Side-chain replacements in a minibinder for alkyl hydroperoxide reductase E

A loop tryptophan, next to a phenylalanine, is the landmark of this site on alkyl hydroperoxide reductase E. Nearby lies a target helix with several alanines, and the binder is a 65-residue helical protein. All structures here are computed rather than measured, so every effect on binding is a prediction.

Target sequence: MALQIGDEAPDFTLTDHSGEAITLSELRGRPVVLVFYPAAFTGRCTGELCSIRDELAQFEGADARVFGVSVDTAASLGAFHEQEGLTFPLLSDFWPHGAVAQAYDAFLPERGVATRATYVIDREGRIAAHFRVSPSESRDMGAYREALAQLS

Starting binder sequence: SKLEEVAEEMEEAFEDMVEEVEKLERIYDERGGDDEENERKKRKVIRMLFREKANQMKDILKRLQ

This is the structural model for those sequences.
């Protein structure tokens, strides 16, 4: 079940914060960064997502598309996205609950939420890098930079 | 029983929806700025929530097939 570098990233279709459907396999041609996190409207998760917003240029420099993924409803993500002024999409893994997080080995069943795992997916839809921290830690921008470097 | 389990899940899904509506209402009702625009945004996200809950409840009900 553990995903390996070079594996095809598990496909999905999720609703984003604005109500639009996003299908991973339709995004081939550009790298994709999936940022799993436990919950909107909490201090650490907000801090991490705002840091990505503030440093979005480095993802754009790699021609990458960034998506946050949590088990919140798309409705709650819409409110959260606007409240925090985020500039990249948030995807709802609400129903079936945590199914995409589970496929990425990024689900904490005892808490019913996603963990802090990040996957970098190359232009062909294969996993190029991944990293995670414990729920009590924050991912720093250096880790994203190192993961993005694996694309080439 | 299967019927009892489905009924409990449906009740929980409905109660969760009510709580989430109340949360979203607080968020938009406490927001500054244009009241009419905030009402439109509130209605939009509540419609999204109902759509998501309808999908959840449909899947729960399929267990009775």
């Amino acid at each position: 079940m553990a995903l390996q570098i070079g594996d095809e990233a598990p496909d999905f279709t999720l609703t984003d914060h604005s109500g639009e459907a996003i299908t991973l396999s339709e995004l081939r041609g550009r790298p994709v960064v999936l940022v799993f996190y436990p919950a909107a409207f909490t201090g650490r998760c907000t801090g991490e997502l705002c840091s990505i917003r503030d440093e979005l240029a480095q993802f754009e420099g790699a021609d990458a598309r960034v998506f946050g993924v949590s088990v919140d409803t798309a409705a709650s993500l819409g409110a959260f996205h606007e409240q925090e002024g985020l500039t990249f999409p948030l995807l709802s893994d609400f129903w079936p609950h945590g199914a995409v997080a589970q496929a990425y080995d990024a689900f904490l069943p005892e808490r019913g939420v996603a963990t802090r795992a990040t996957y970098v997916i190359d232009r062909e839809g294969r996993i190029a890098a991944h990293f995670r921290v414990s729920p009590s830690e924050s991912r720093d921008m250096g880790a994203y930079r190192e993961a993005l470097a694996q694309l080439s | 029983s299967k019927l009892e389990e489905v009924a409990e899940e449906m009740e929980e899904a409905f109660e969760d929806m009510v709580e989430e509506v109340e949360k979203l209402e607080r968020i938009y009702d406490e927001r500054g700025g244009d009241d009419e625009e905030n009402e439109r945004k509130k209605r939009k996200v509540i419609r999204m929530l109902f759509r998501e809950k309808a999908n959840q409840m449909k899947d729960i009900l399929k267990r009775l097939q």

What happens with Gln56Trp and Asp59Asn on the binder's second helix? Gln56 lies against target Phe94 and Trp95, and Asp59 hydrogen-bonds to that tryptophan.

Result: The pair ranks far lower than the start. Neither new residue keeps a steady contact, and the binder shifts, losing contacts with target Ser18, Ala75 and Ala79. Added bulk or lost charge could be responsible.

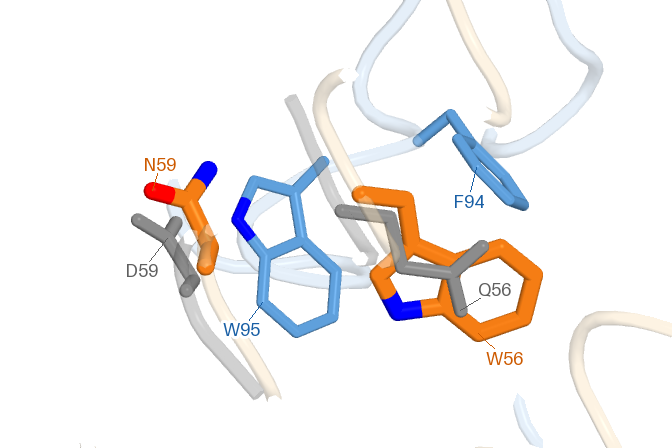
Gln56Trp and Asp59Asn by target Phe94 and Trp95, with old side chains gray, new ones orange and target residues blue. The close-ups each come from a single predicted structure, whose polar contacts are dashed; some don't hold up in repeat predictions, and the text doesn't count them.

How does the binder fare with Glu20Ile and Lys44Arg? Glu20, on the first helix, hydrogen-bonds to target Thr73 and Ser76, while Lys44, on the second, grazes target Ser18.

Result: This is predicted to be very harmful, and the binder cannot be placed reliably. Isoleucine cannot hydrogen-bond to those hydroxyls, a plausible cause, though the replacements are not separated.

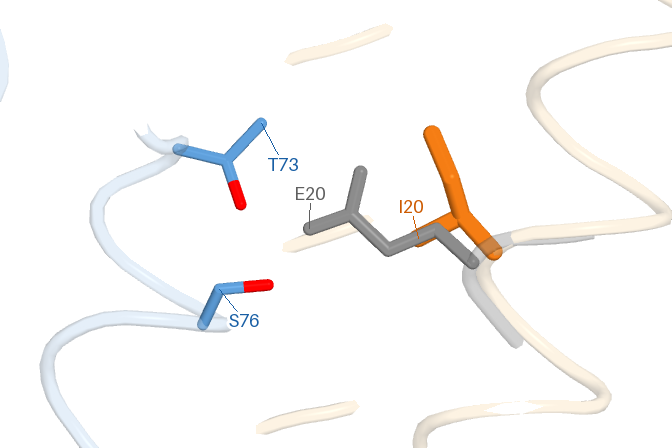
Glu20Ile laid onto the earlier pose, with target Thr73 and Ser76.

What does Gln56Lys do alone, where the glutamine rests on target Phe94 and Trp95?

Result: It ranks higher and is carried forward. Lys56 keeps both contacts, perhaps because a long, positively charged side chain suits aromatic rings. Elsewhere, binder Arg31 and Lys44 gain hydrogen bonds to the target backbone at Ala79 and Ser18 respectively, and binder Met48 reaches target Gly19.

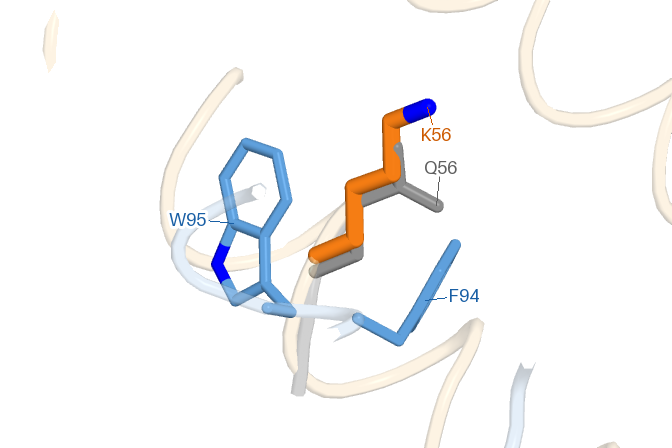
Gln56Lys beside target Phe94 and Trp95.

What about Glu52Ile on the second helix? The glutamate touches target Thr73, Ala74 and Phe94 and hydrogen-bonds to the backbone of Ala74 and Ala75.

Result: The replacement is predicted to be severely damaging, leaving no dependable binding arrangement. The carboxylate probably caps exposed backbone NH groups at the start of the target helix, which isoleucine cannot do.

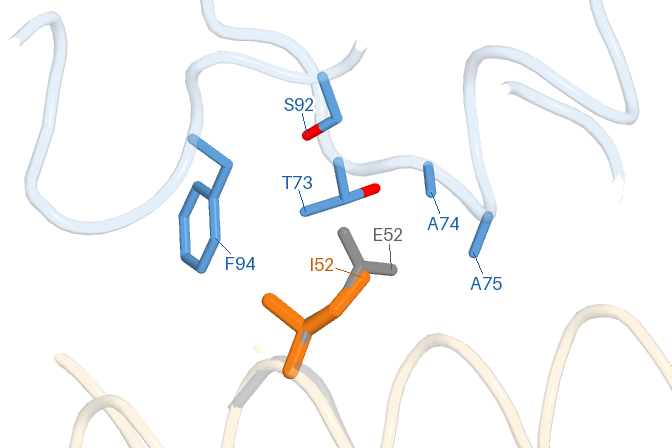
Glu52Ile laid onto the earlier pose, with target Thr73, Ala74, Ala75 and Phe94.

How do Arg31Ile and Glu36Pro compare with the best design so far? Arg31, on the first helix, bonds to the backbone of target Ala79 and forms a salt bridge with Glu82. Binder Glu36, on the second helix, has no lasting target contact.

Result: The pair is predicted to be beneficial, and both replacements join Lys56. Ile31 lies against target Glu82 and Gln83, and binder Ile27 also reaches Gln83. Nonpolar packing may make up for the lost salt bridge, and Pro36, still off the interface, may stiffen the start of its helix. Neither can be credited alone.

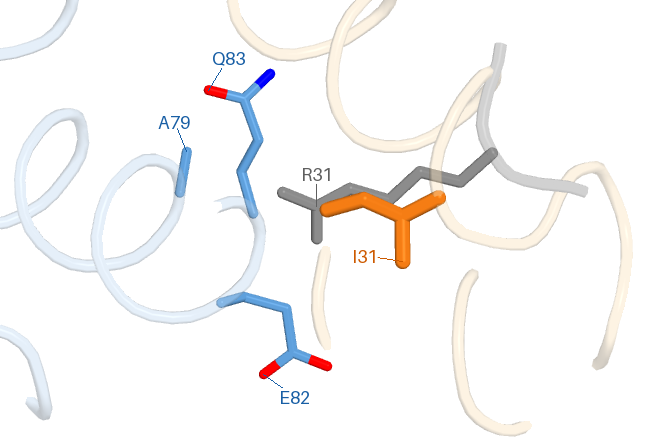
Arg31Ile with target Ala79, Glu82 and Gln83.

What follows from Asn55Arg, at a second-helix position that only brushes target Trp95?

Result: It is predicted to be neutral and is not kept. Arginine merely skims target Trp95 and Pro96, apparently adding little.

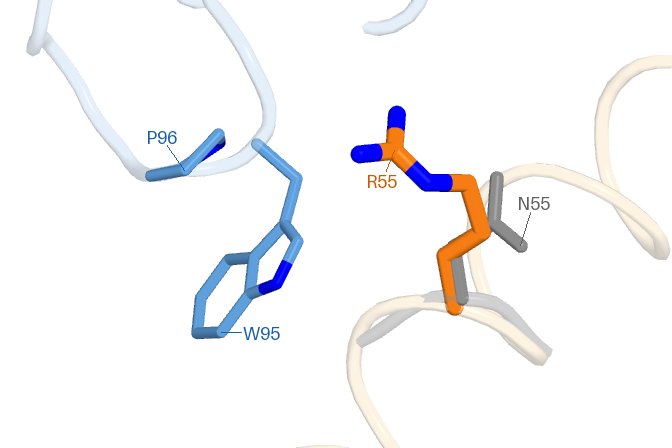
Asn55Arg near target Trp95 and Pro96.

What does Glu52Ile do with Ile31 and Pro36 in place? The glutamate still bonds to the backbone of target Ala74 and Ala75.

Result: The design ranks far lower, with no credible placement on the target. This again suggests a need for a hydrogen-bond acceptor here.

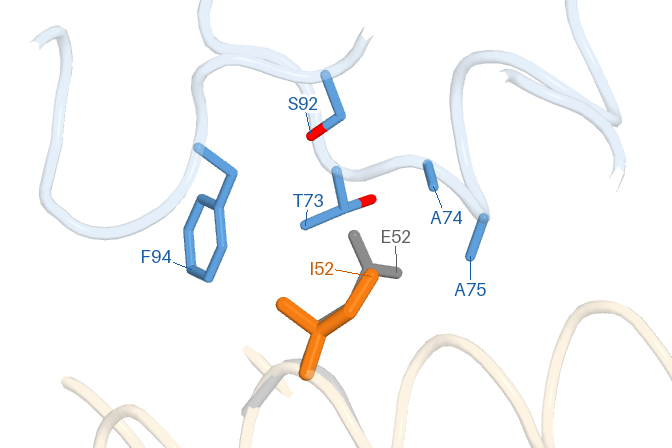
Glu52Ile overlaid on the earlier pose, near target Thr73, Ala74, Ala75 and Phe94.

What if Glu20Ser accompanies Met48Thr? Glu20 bonds to target Thr73 and Ser76, and Met48, on the second helix, spans target Ser18, Gly19, Ala74 and Ala75.

Result: Together they are predicted to be strongly deleterious, and the binder's position becomes uncertain. Both new side chains are shorter, so either may fail to reach its partners.

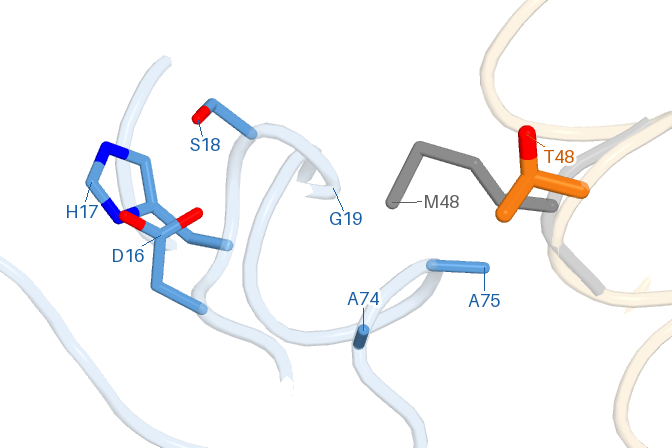
Met48Thr laid onto the earlier pose, with target Ser18, Gly19, Ala74 and Ala75.

How do Ile27Val and Lys56Val fare? Ile27, on the first helix, touches target Phe41, Ala79 and Gln83, while binder Lys56 lies along target Phe94 and Trp95.

Result: This design ranks much lower. The binder shifts, neither valine holds a contact, and binder Lys53 leaves target Phe94. Lost reach at either position could explain it.

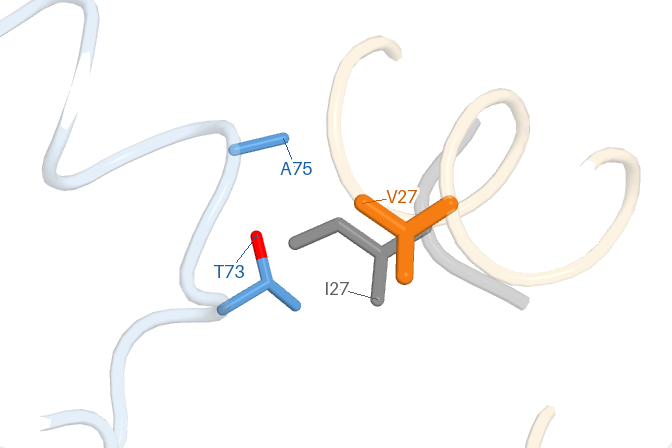
Ile27Val with target Thr73 and Ala75, the old binder laid onto the new pose.

And if Ile27Val comes with Lys44Arg? Ile27 has the same partners as before, and Lys44 hydrogen-bonds to the backbone of target Ser18.

Result: The pair is predicted to be tolerated, ranking about level, and is not adopted. Val27 retains target Phe41, Ala79 and Gln83, while Arg44 makes no steady contact. This suggests that the previous drop arose from Lys56Val, alone or in combination.

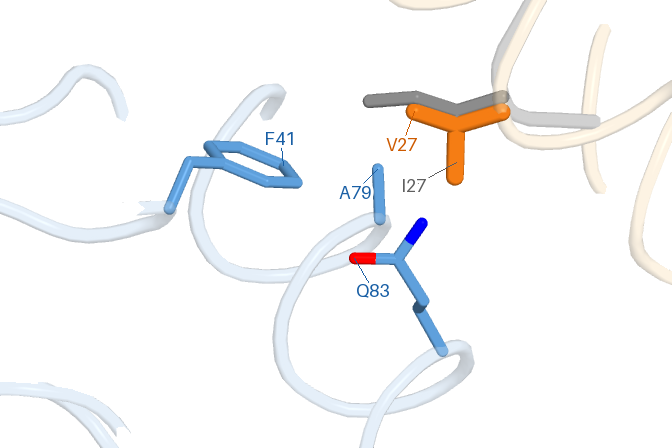
Ile27Val among target Phe41, Ala79 and Gln83.

What comes of Lys56Phe with Asp59Phe? The lysine contacts target Phe94 and Trp95, and the aspartate hydrogen-bonds to Trp95.

Result: They are predicted to be highly damaging, and no convincing complex emerges. The rings may crowd the target loop, and neither can replace the aspartate's hydrogen bond.

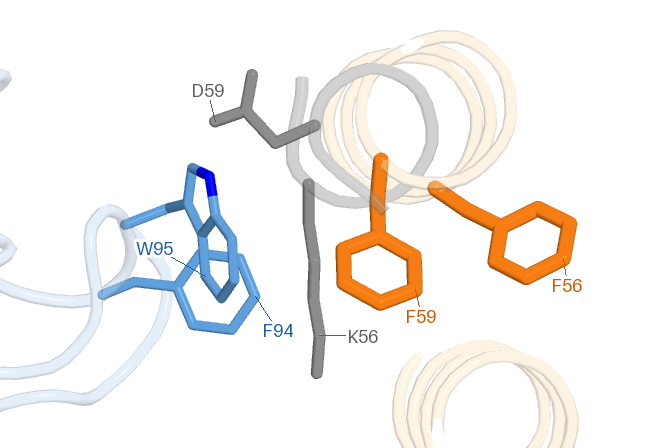
Lys56Phe and Asp59Phe laid onto the earlier pose, by target Phe94 and Trp95.

What is the effect of Ile27Met, where isoleucine meets target Phe41, Ala79 and Gln83?

Result: Methionine ranks far lower, with no trustworthy binding position. Since valine can be accommodated, a compact, branched shape seems to matter more than hydrophobicity alone.

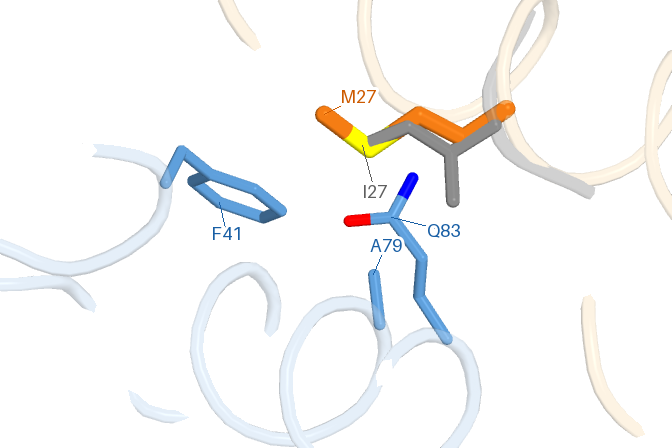
Ile27Met laid onto the earlier pose, with target Phe41, Ala79 and Gln83.

How does Ile31Val fare, given that the isoleucine sits against target Glu82 and Gln83?

Result: It is predicted to be very harmful, leaving the binder's placement unresolved. Valine may lack the reach of isoleucine or arginine, though the contacts hardly explain so large an effect from one carbon.

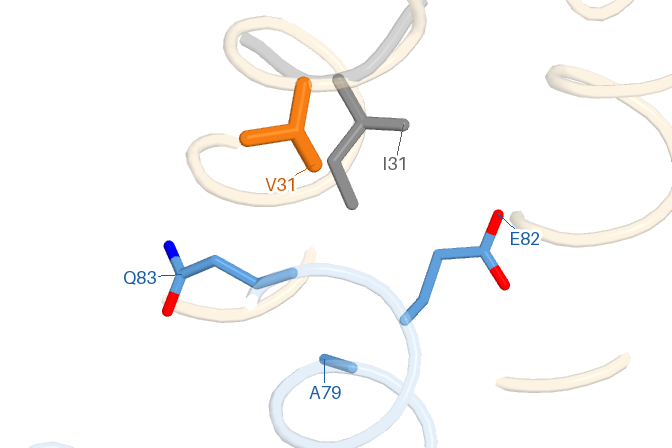
Ile31Val laid onto the earlier pose, with target Ala79, Glu82 and Gln83.

What about Glu52Gly, at the glutamate bonded to the backbone of target Ala74 and Ala75?

Result: Glycine ranks much lower and yields no reliable complex. It may loosen the binder's helix, but like isoleucine it lacks the carboxylate, the likeliest shared cause.

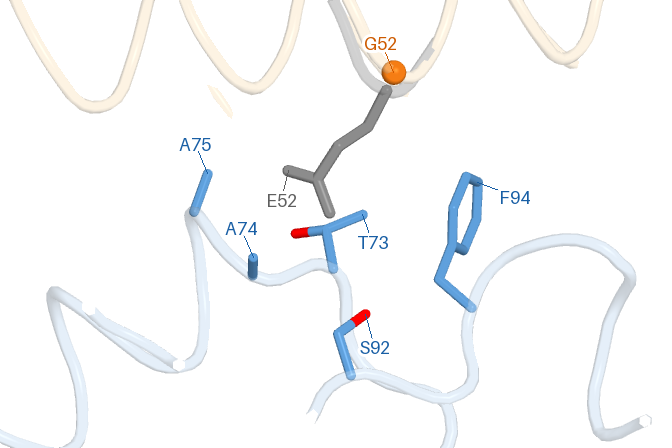
Glu52Gly laid onto the earlier pose, with target Thr73, Ala74, Ala75 and Phe94.

What happens with Ile27Tyr and Ile31Lys? Between them, these isoleucines cover target Phe41, Ala79, Glu82 and Gln83.

Result: The combination is predicted to be strongly deleterious. Lys31 forms a salt bridge with target Glu82 but loses Gln83, and Tyr27 loses target Phe41. Binder Lys23, Leu24 and Lys44 also give up contacts, perhaps because the larger side chains disturb the fit.

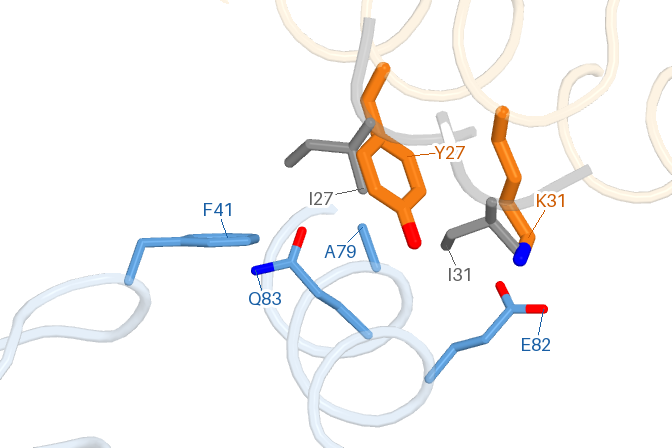
Ile27Tyr and Ile31Lys with target Phe41, Ala79, Glu82 and Gln83.

What does Leu49Val do on the second helix, where leucine touches target Thr73 and Ala75?

Result: It ranks far below the best design so far. Valine keeps only Ala75, while binder Ile27 loses target Gln83 and binder Met48 loses target Ser18 and Gly19. Valine's shorter reach and weaker preference for helices may both contribute.

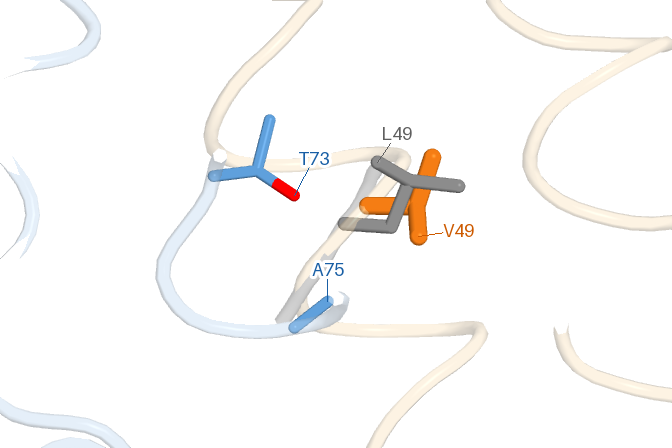
Leu49Val beside target Thr73 and Ala75.

How do Lys44Arg and Asn55Arg fare together? Lys44 bonds to the backbone of target Ser18, and Asn55 lightly touches target Trp95.

Result: They are predicted to be harmless but offer no clear gain, and are not kept. Arg44 preserves the bond, and Arg55 rests on Trp95 and bonds to its backbone, while binder Ile27 loses target Gln83. Extra contact at this edge seems to count for little.

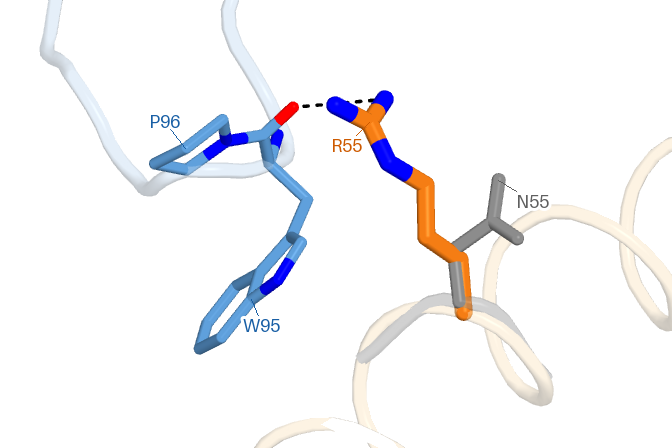
Asn55Arg with target Trp95 and Pro96.

The best design overall carries Arg31Ile, Glu36Pro and Gln56Lys. It ranks higher than the start, and its interface is predicted with confidence.

Final binder sequence: SKLEEVAEEMEEAFEDMVEEVEKLERIYDEIGGDDPENERKKRKVIRMLFREKANKMKDILKRLQ

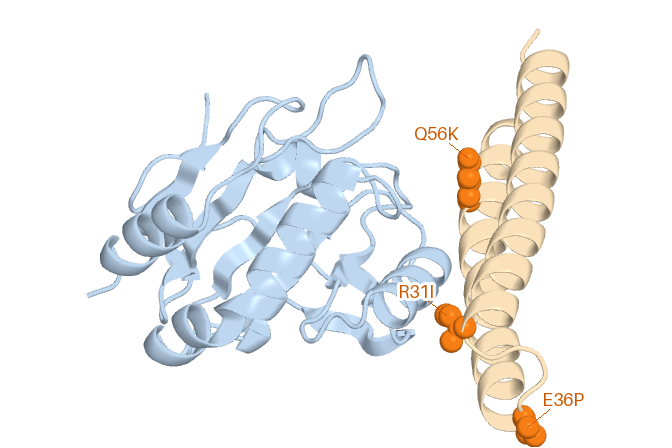
The final complex, with the target pale blue, the binder pale orange and side chains that differ from the start as orange spheres.

What does this target want from a binder? The predictions favor polar anchors around the start of the target helix: binder Glu52 for the backbone of target Ala74 and Ala75 and, less certainly, binder Glu20 for target Thr73 and Ser76. Around these they favor closely fitted nonpolar side chains on the binder, with isoleucine or valine at 27, isoleucine at 31 (introduced together with Pro36), leucine at 49 and probably methionine at 48.

Facing target Phe94 and Trp95, the favored design has lysine at binder position 56 and retains Asp59, while binder positions 44 and 55 accept arginine without benefit. The predictions argue against removing the anchoring carboxylates, shortening 31 or 49, or placing methionine at 27. On the evidence of paired replacements only, they also disfavor valine at 56 and aromatic rings at 27, 56 and 59.